The target is a DUF192 domain-containing protein from Candidatus Peregrinibacteria.

Target sequence: MLMKHSALLIGTALLLVSCGGSSQGNVAQTGLPMKLIYLISEEKEVVAPVAVELALTDEQRSRGLQFREFLPRERGMLFIFENEEPRSFWMKDTLIPLDIIFFNGSGSYVSSASMTPCTEDPCQKYPSAGPAKYALEVVAGFTEQVGVGEGWKMAF

Starting binder: MRERVLAAAARFLERTPERLLETGESDDQDRRIFRSSSREFLEAYRAYKAEEGEVPPALRYFLRFIESLVSMQGEAFAELRRELAEASR

Predicted starting complex, target first:
Amino acid sequence: MLMKHSALLIGTALLLVSCGGSSQGNVAQTGLPMKLIYLISEEKEVVAPVAVELALTDEQRSRGLQFREFLPRERGMLFIFENEEPRSFWMKDTLIPLDIIFFNGSGSYVSSASMTPCTEDPCQKYPSAGPAKYALEVVAGFTEQVGVGEGWKMAF
Amino acid sequence: MRERVLAAAARFLERTPERLLETGESDDQDRRIFRSSSREFLEAYRAYKAEEGEVPPALRYFLRFIESLVSMQGEAFAELRRELAEASR
Repeated sequence: MLMKHSALLIGTALLLVSCGGSSQGNVAQTGLPMKLIYLISEEKEVVAPVAVELALTDEQRSRGLQFREFLPRERGMLFIFENEEPRSFWMKDTLIPLDIIFFNGSGSYVSSASMTPCTEDPCQKYPSAGPAKYALEVVAGFTEQVGVGEGWKMAF
Repeated sequence: MRERVLAAAARFLERTPERLLETGESDDQDRRIFRSSSREFLEAYRAYKAEEGEVPPALRYFLRFIESLVSMQGEAFAELRRELAEASR
């Protein structure tokens, strides 16, 4: 006798996954894929390579660099979104100051901001100045030191 | 002299396999190419610094970028890591 109610139990199992995933602890995420990206200014004839961890899923992007105590200047996290839309980031549970750099779907610079750790609710929001498909987080001061701004592009 | 060090940087980027970013994924040939390309840049960087005295920020950044990648490779690269750290001072 085939149990036609088995399909309903499968649907219930999917709900159990949602209910069971609530606690993650105060630990930085690891094991993300890594890639080299290049920040390019044709006007200044500069190429700055960055070794990035890729945040590709909602969970990876939500977790970001939370609980990291150190990030080398030549490293970063690249947030890749499925769509090109206005973005808004915050520094909840983020222990080190960061710069964020937004790029659109063609890899062109959109905007950047310096961000400080959030110590009291509500956390400040750091919006992109326009639609972005990519957001790059690096240590604070990187953007000014390297000179990233209008006219720059990101490439793989 | 500037052209030499920039050419070494370009060759480094052309030849460095991304598998070096993932622990345990590179083979012996990948590591040999990476070591050789890193030393080419380091030698050009040292020559530039010795002749010019001061190194542009972009070249200093590139040296630290190589050092960061070398630091991911473990004990087999310890000597190169020390040489890169010395040169960046």

Every structure and binding outcome here comes from computer prediction, not measurement.

The first mutant, S26A, changes a binder loop serine with no steady target contact. Is it predicted to bind worse than the starting design? No, far better, and it becomes the best design so far. Ala26 makes no steady contact either, but the binder's Glu22 now rests against target Lys35 and Leu36 and hydrogen-bonds to the Leu36 backbone, while contacts with target Arg75 fade. The benefit is probably indirect, perhaps through the loop's shape.

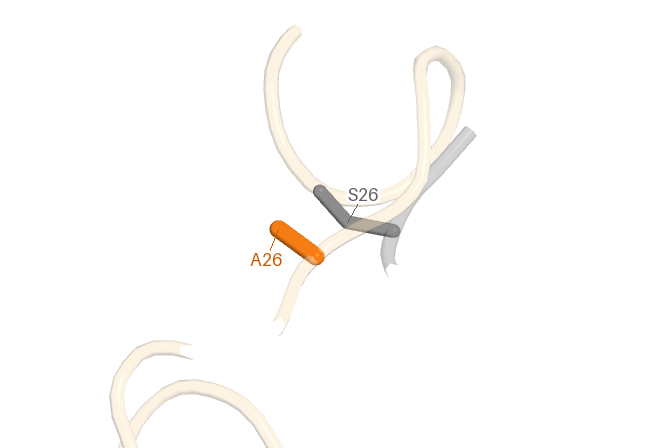
S26A with the old binder laid onto the new pose, old side chain gray and new orange; target residues, blue in these close-ups, are too distant to draw. Dashes in these pictures mark polar contacts in a single prediction; some don't hold up in repeat predictions, and the text doesn't count them.

Tyr61, in the binder's third helix, touches target Ala48, Pro49, Glu74, Phe142 and Val146 and hydrogen-bonds to the Pro49 backbone. Is Y61H neutral for predicted binding? No, it is very detrimental. Histidine keeps the hydrogen bond but no longer packs against Pro49, and Glu22 loses its hold. The smaller ring may fill this largely hydrophobic site less well.

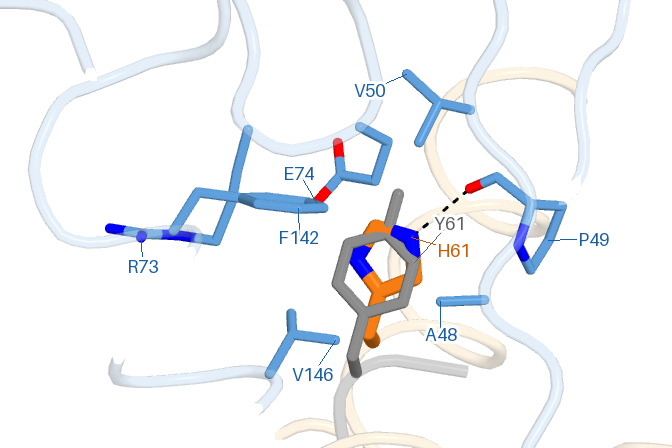
Y61H among target Ala48, Pro49, Phe142 and Val146.

Next come D28E, Y61E, F65R and M72D together. Besides Tyr61, these replace Phe65, which lies against target Leu36, Pro49 and Glu74, Met72, which grazes target Arg75, and Asp28, which has no steady contact. Does this weaken or strengthen modelled binding? It weakens it greatly, leaving no reliable placement for the binder. Swapping two interface rings for charges is a plausible cause.

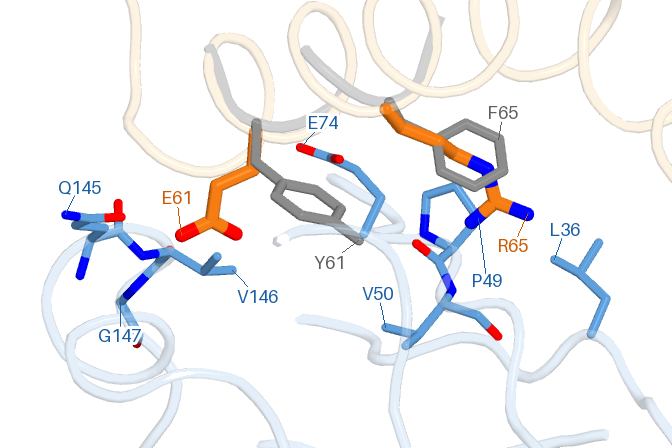
Y61E and F65R laid onto the earlier design's pose, near target Leu36, Pro49 and Val146.

The binder's Phe62 sits against target Pro49. Is F62I a predicted help, a hindrance or neither? A large hindrance. Isoleucine only brushes target Val47 and Pro49, and Glu22's contacts go. Aromatic rings pack well on proline, which a branched side chain probably cannot imitate here.

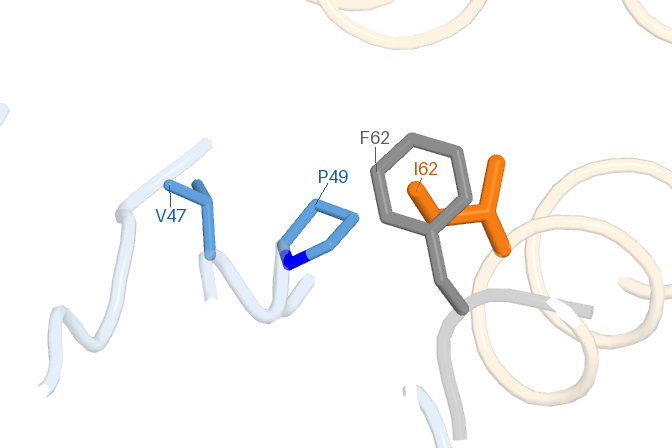
F62I beside target Val47 and Pro49.

Another mutant combines L6V, A58R, F62I and F65H. Along with both phenylalanines, it changes Leu6, which grazes target Glu45 and Val46, and Ala58, which touches Val46. Is it predicted to bind worse than the best design so far? Yes, far worse, with no trustworthy binding pose. F62I was costly alone, so the other mutations cannot be judged separately.

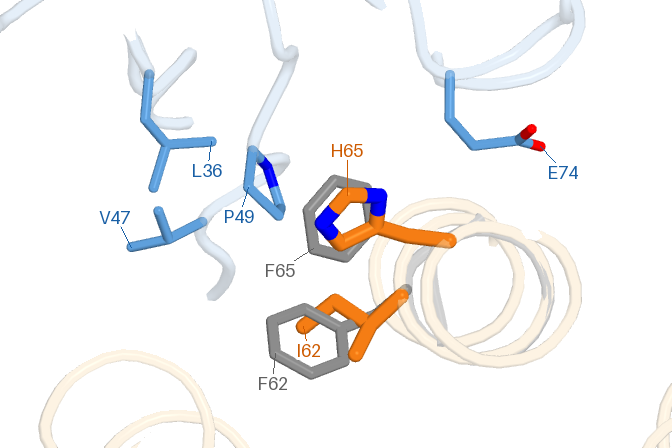
F65H and F62I laid onto the earlier design's pose, near target Leu36, Val47 and Pro49.

L21A, A58E, F62L and F65R alter the same Ala58, Phe62 and Phe65, plus Leu21, a loop residue touching target Leu36. Is this set neutral in the model? No, it is highly detrimental, and the binder's position becomes uncertain. Losing so much hydrophobic surface at once may be the reason.

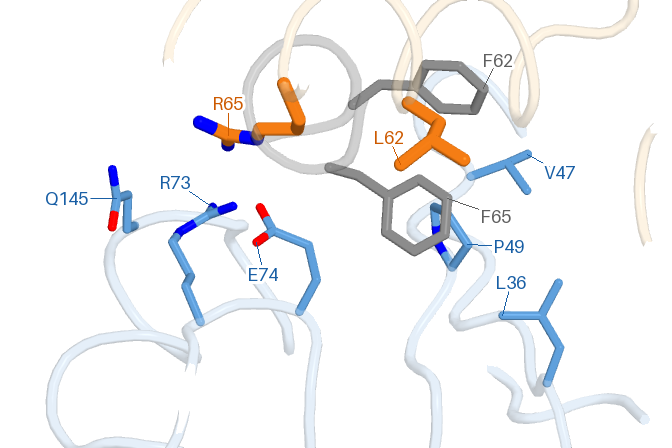
F65R and F62L with target Leu36, Val47, Pro49 and Glu74.

Does F65L alone, replacing the ring that meets target Leu36, Pro49 and Glu74, weaken or strengthen predicted binding? It weakens it sharply, and no dependable pose emerges. Leucine is hydrophobic too, so the site seems to need phenylalanine's size or flat shape.

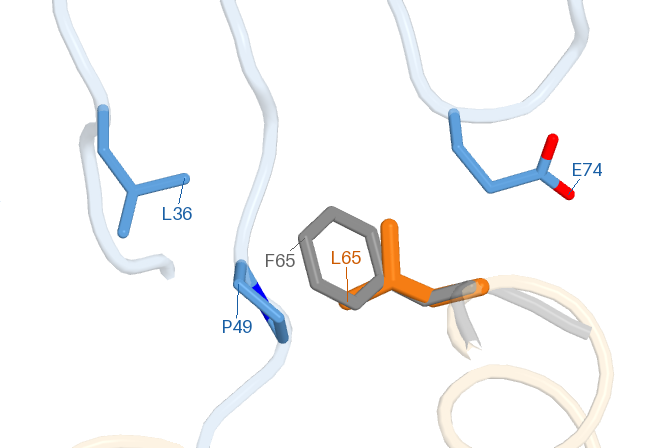
F65L laid onto the earlier design's pose, by target Leu36, Pro49 and Glu74.

The binder's Leu13 touches target Tyr38, Val47 and Pro49, and its Pro57 touches target Val146. What is the model's verdict on L13Y and P57S, joined by L21A and A58F at the Leu36 and Val46 contacts? A major hindrance. Tyr13 trades Pro49 for target Ile40, Ser57 hydrogen-bonds to the backbone of target Gln145, and Ala21 and Phe58 retain their partners. Glu22 lets go of Leu36, but no single cause stands out.

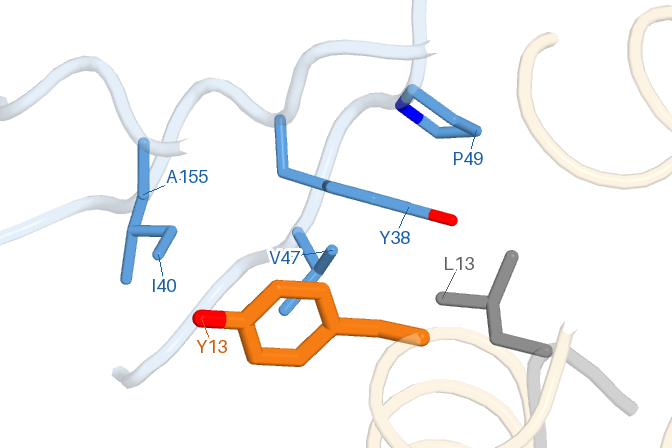
L13Y near target Tyr38, Ile40, Val47 and Pro49.

L6P changes the first-helix leucine that lightly touches target Glu45 and Val46. Is this mutant expected to bind worse? Yes, worse. Pro6 grazes only Glu45. With so little contact at stake, proline's tendency to disrupt helices is a likelier explanation.

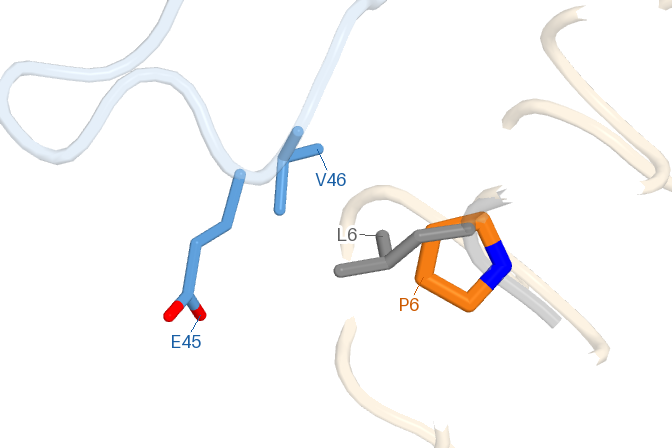
L6P beside target Glu45 and Val46.

E18Y, E22R, P57R and Y61E come as a set. The binder's Glu18 forms a salt bridge with target Lys35, Glu22 holds Lys35 and Leu36, and Pro57 and Tyr61 both meet Val146. Is the change neutral for computed binding? No, it does great harm, and the model cannot place the binder confidently. Removing the acids near Lys35 and the ring at 61 could both contribute.

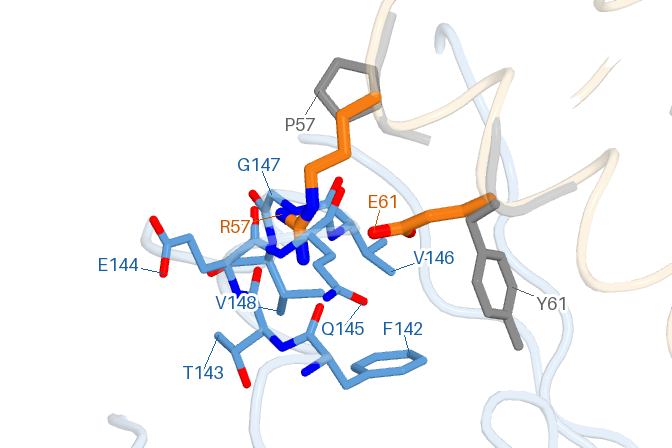
Y61E and P57R laid onto the earlier design's pose, near target Phe142, Gln145 and Val146.

Does F62H, putting a different ring in place of the one on target Pro49, weaken or strengthen predicted binding? It weakens it greatly. His62 still touches Pro49, though Glu22 slips toward target Met34. Taken with F62I, this suggests the position needs a ring that is also large and nonpolar.

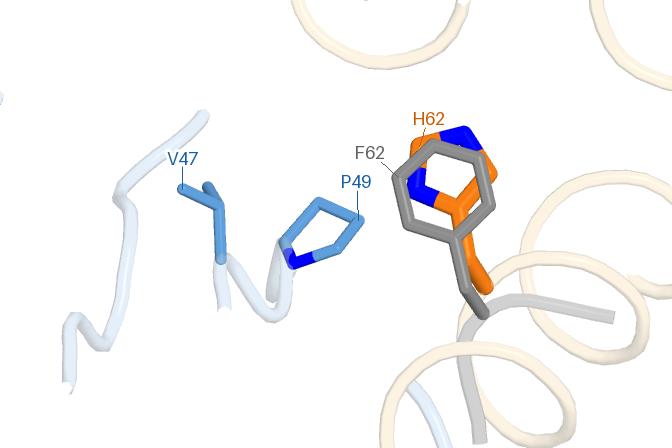
F62H next to target Val47 and Pro49.

L21F and E22P change the loop at target Lys35 and Leu36, while R64Q and S68D replace an arginine close to the like-charged target Arg73 and a serine touching target Glu74. Together, are they a predicted help or hindrance? A big hindrance. Phe21 adds target Ala51, Pro22 moves to target Met34 and Arg75, and Gln64 stays by Arg73. Asp68 forms a salt bridge with Arg73 but sits near Glu74's negative charge. That repulsion and the lost Leu36 hydrogen bond may outweigh the gains.

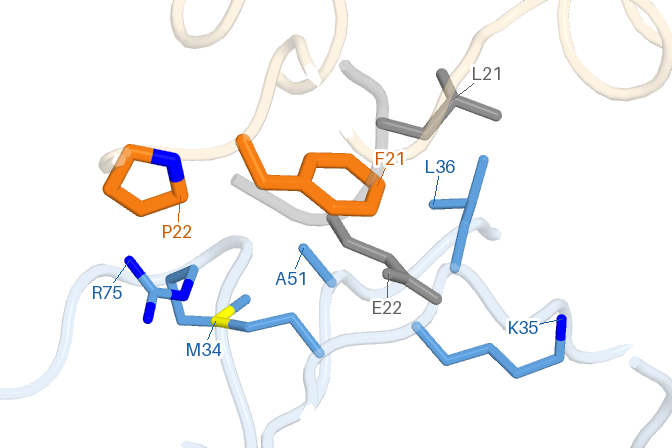
E22P and L21F by target Met34, Lys35, Leu36 and Ala51, with the old binder laid onto the new pose.

Now L13R, L59F, Y61H and A85E are combined. Leu13 and Tyr61 both touch target Pro49, Leu59 grazes target Val46, and Ala85 has no steady contact. Is this mutant predicted to bind worse? No, it is comparable, and it is not carried forward. Arg13 lies against target Tyr38 and hydrogen-bonds to the backbone of target Phe156, His61 keeps its hydrogen bond, and Phe59 and Glu85 make little or no contact. Since Y61H alone was costly, something here apparently compensates.

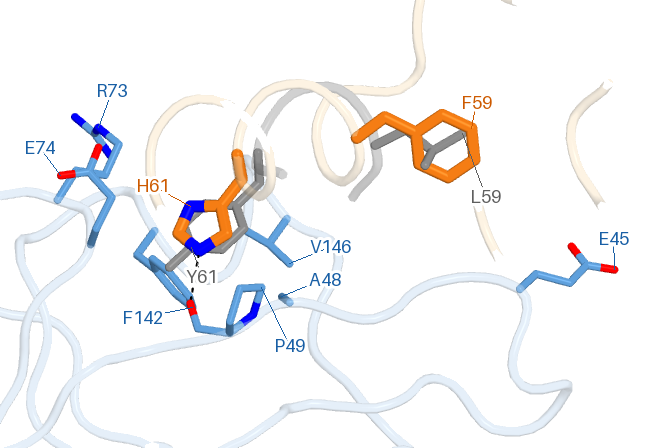
Y61H and L59F near target Glu45, Ala48, Pro49 and Phe142.

Is S68K, at the binder serine touching target Glu74, neutral for modelled binding? No, it is detrimental. Lysine touches target Pro72 and Glu74 but forms no salt bridge, so its charge may bring little to offset the extra bulk.

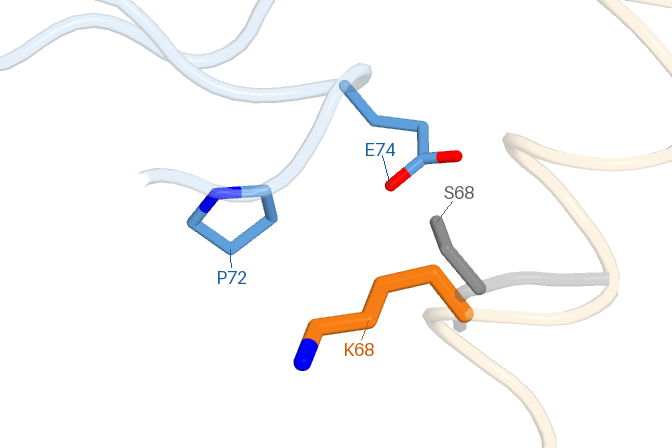
S68K beside target Pro72 and Glu74.

L13R and Y61H return, this time with S36E and M72E. The binder's Ser36 has no steady contact, and its Met72 only grazes target Arg75. Does this set weaken or strengthen predicted binding? It strengthens it, and all four mutations join S26A in the best design so far. Glu72 forms a salt bridge with Arg75, Arg13 rests on Tyr38, His61 keeps its Pro49 hydrogen bond, and Glu36 stays clear of the target. Glu18 takes over Glu22's hydrogen bond to the target's Leu36 backbone. The new charge pair may help, but it is not tested alone.

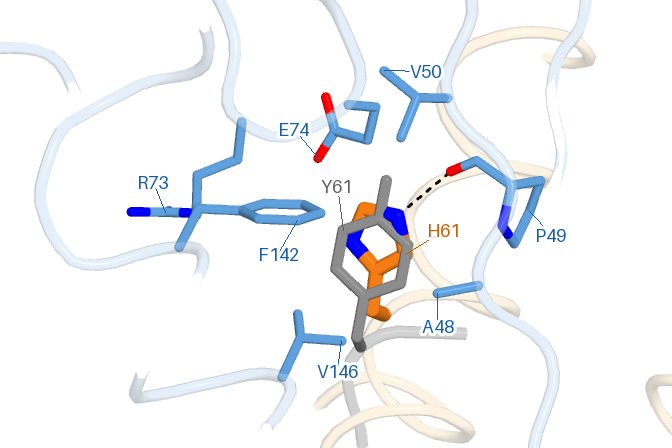
Y61H surrounded by target Ala48, Pro49, Glu74, Phe142 and Val146.

R13L turns the arginine on target Tyr38 back into leucine. Is that a predicted help, a hindrance or neither? A large hindrance. Leu13 touches Tyr38 and Pro49, but Glu18 loses its backbone hydrogen bond and Phe62 parts from target Val47. Arginine matters in this design, perhaps by seating the binder so those contacts can form.

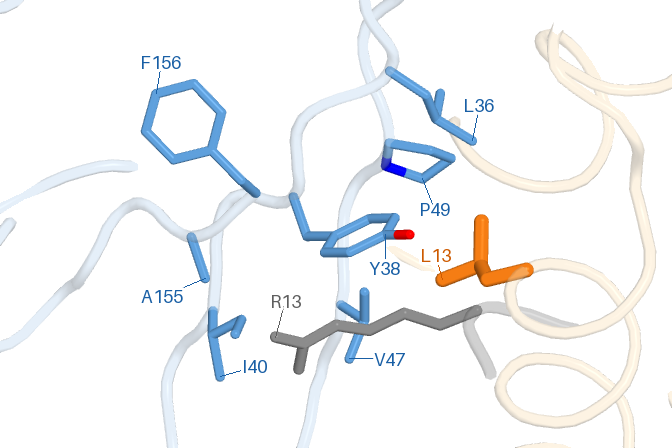
R13L near target Tyr38, Val47, Pro49 and Phe156.

L6P, R13I, E22L and A58E change binder residues that touch target Glu45, Tyr38, Met34 (lightly) and Val46, respectively. Is this mutant expected to bind worse than the best design so far? Yes, far worse. Ile13 adds Val47, Leu22 spreads across Met34, Lys35 and Leu36, Glu58 stays on Val46, and Pro6 only skims Glu45. The same Glu18 and Phe62 contacts vanish as with R13L, so losing arginine is a suspect, as is the proline.

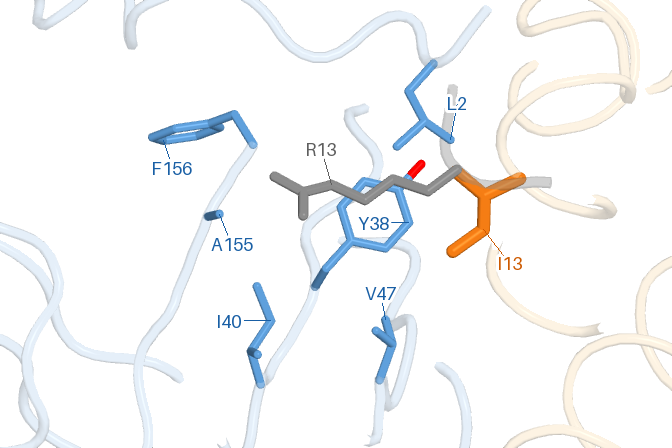
R13I among target Tyr38, Ile40 and Val47.

The overall best design carries L13R, S26A, S36E, Y61H and M72E. It has a confidently modelled interface and is predicted to bind far better than the start.

Final binder: MRERVLAAAARFRERTPERLLETGEADDQDRRIFRESSREFLEAYRAYKAEEGEVPPALRHFLRFIESLVSEQGEAFAELRRELAEASR

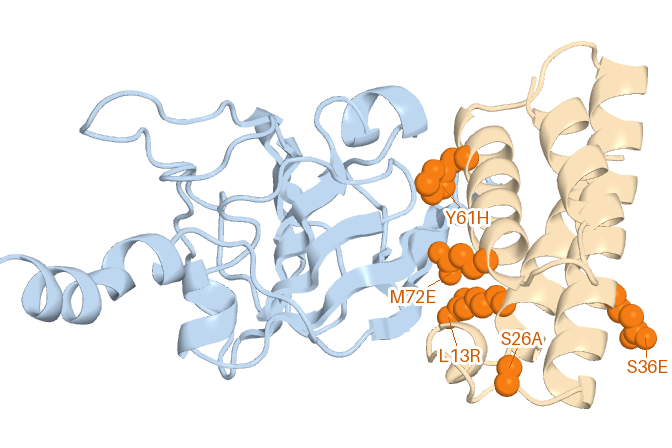
The final complex, target pale blue and binder pale orange, with side chains that differ from the start as orange spheres.

The predictions favor a binder that covers the target's hydrophobic patch around Leu36, Val47 and Pro49 with phenylalanines at 62 and 65. Position 61 suits a ring that reaches target Phe142 and Val146 and hydrogen-bonds to the Pro49 backbone: tyrosine, or histidine when accompanied by Arg13 on target Tyr38. Alanine is preferred to serine at binder position 26, apparently for indirect reasons. Around the edges, the best model pairs Glu18 with target Lys35 and Glu72 with target Arg75, and lays Leu21 along target Met34, Lys35 and Leu36.

The predictions disfavor smaller or more polar replacements for either phenylalanine, proline at 6 and lysine at 68. Charged residues at 58, 61 or 65 also appear only in poorly performing mutants, though always alongside other mutations.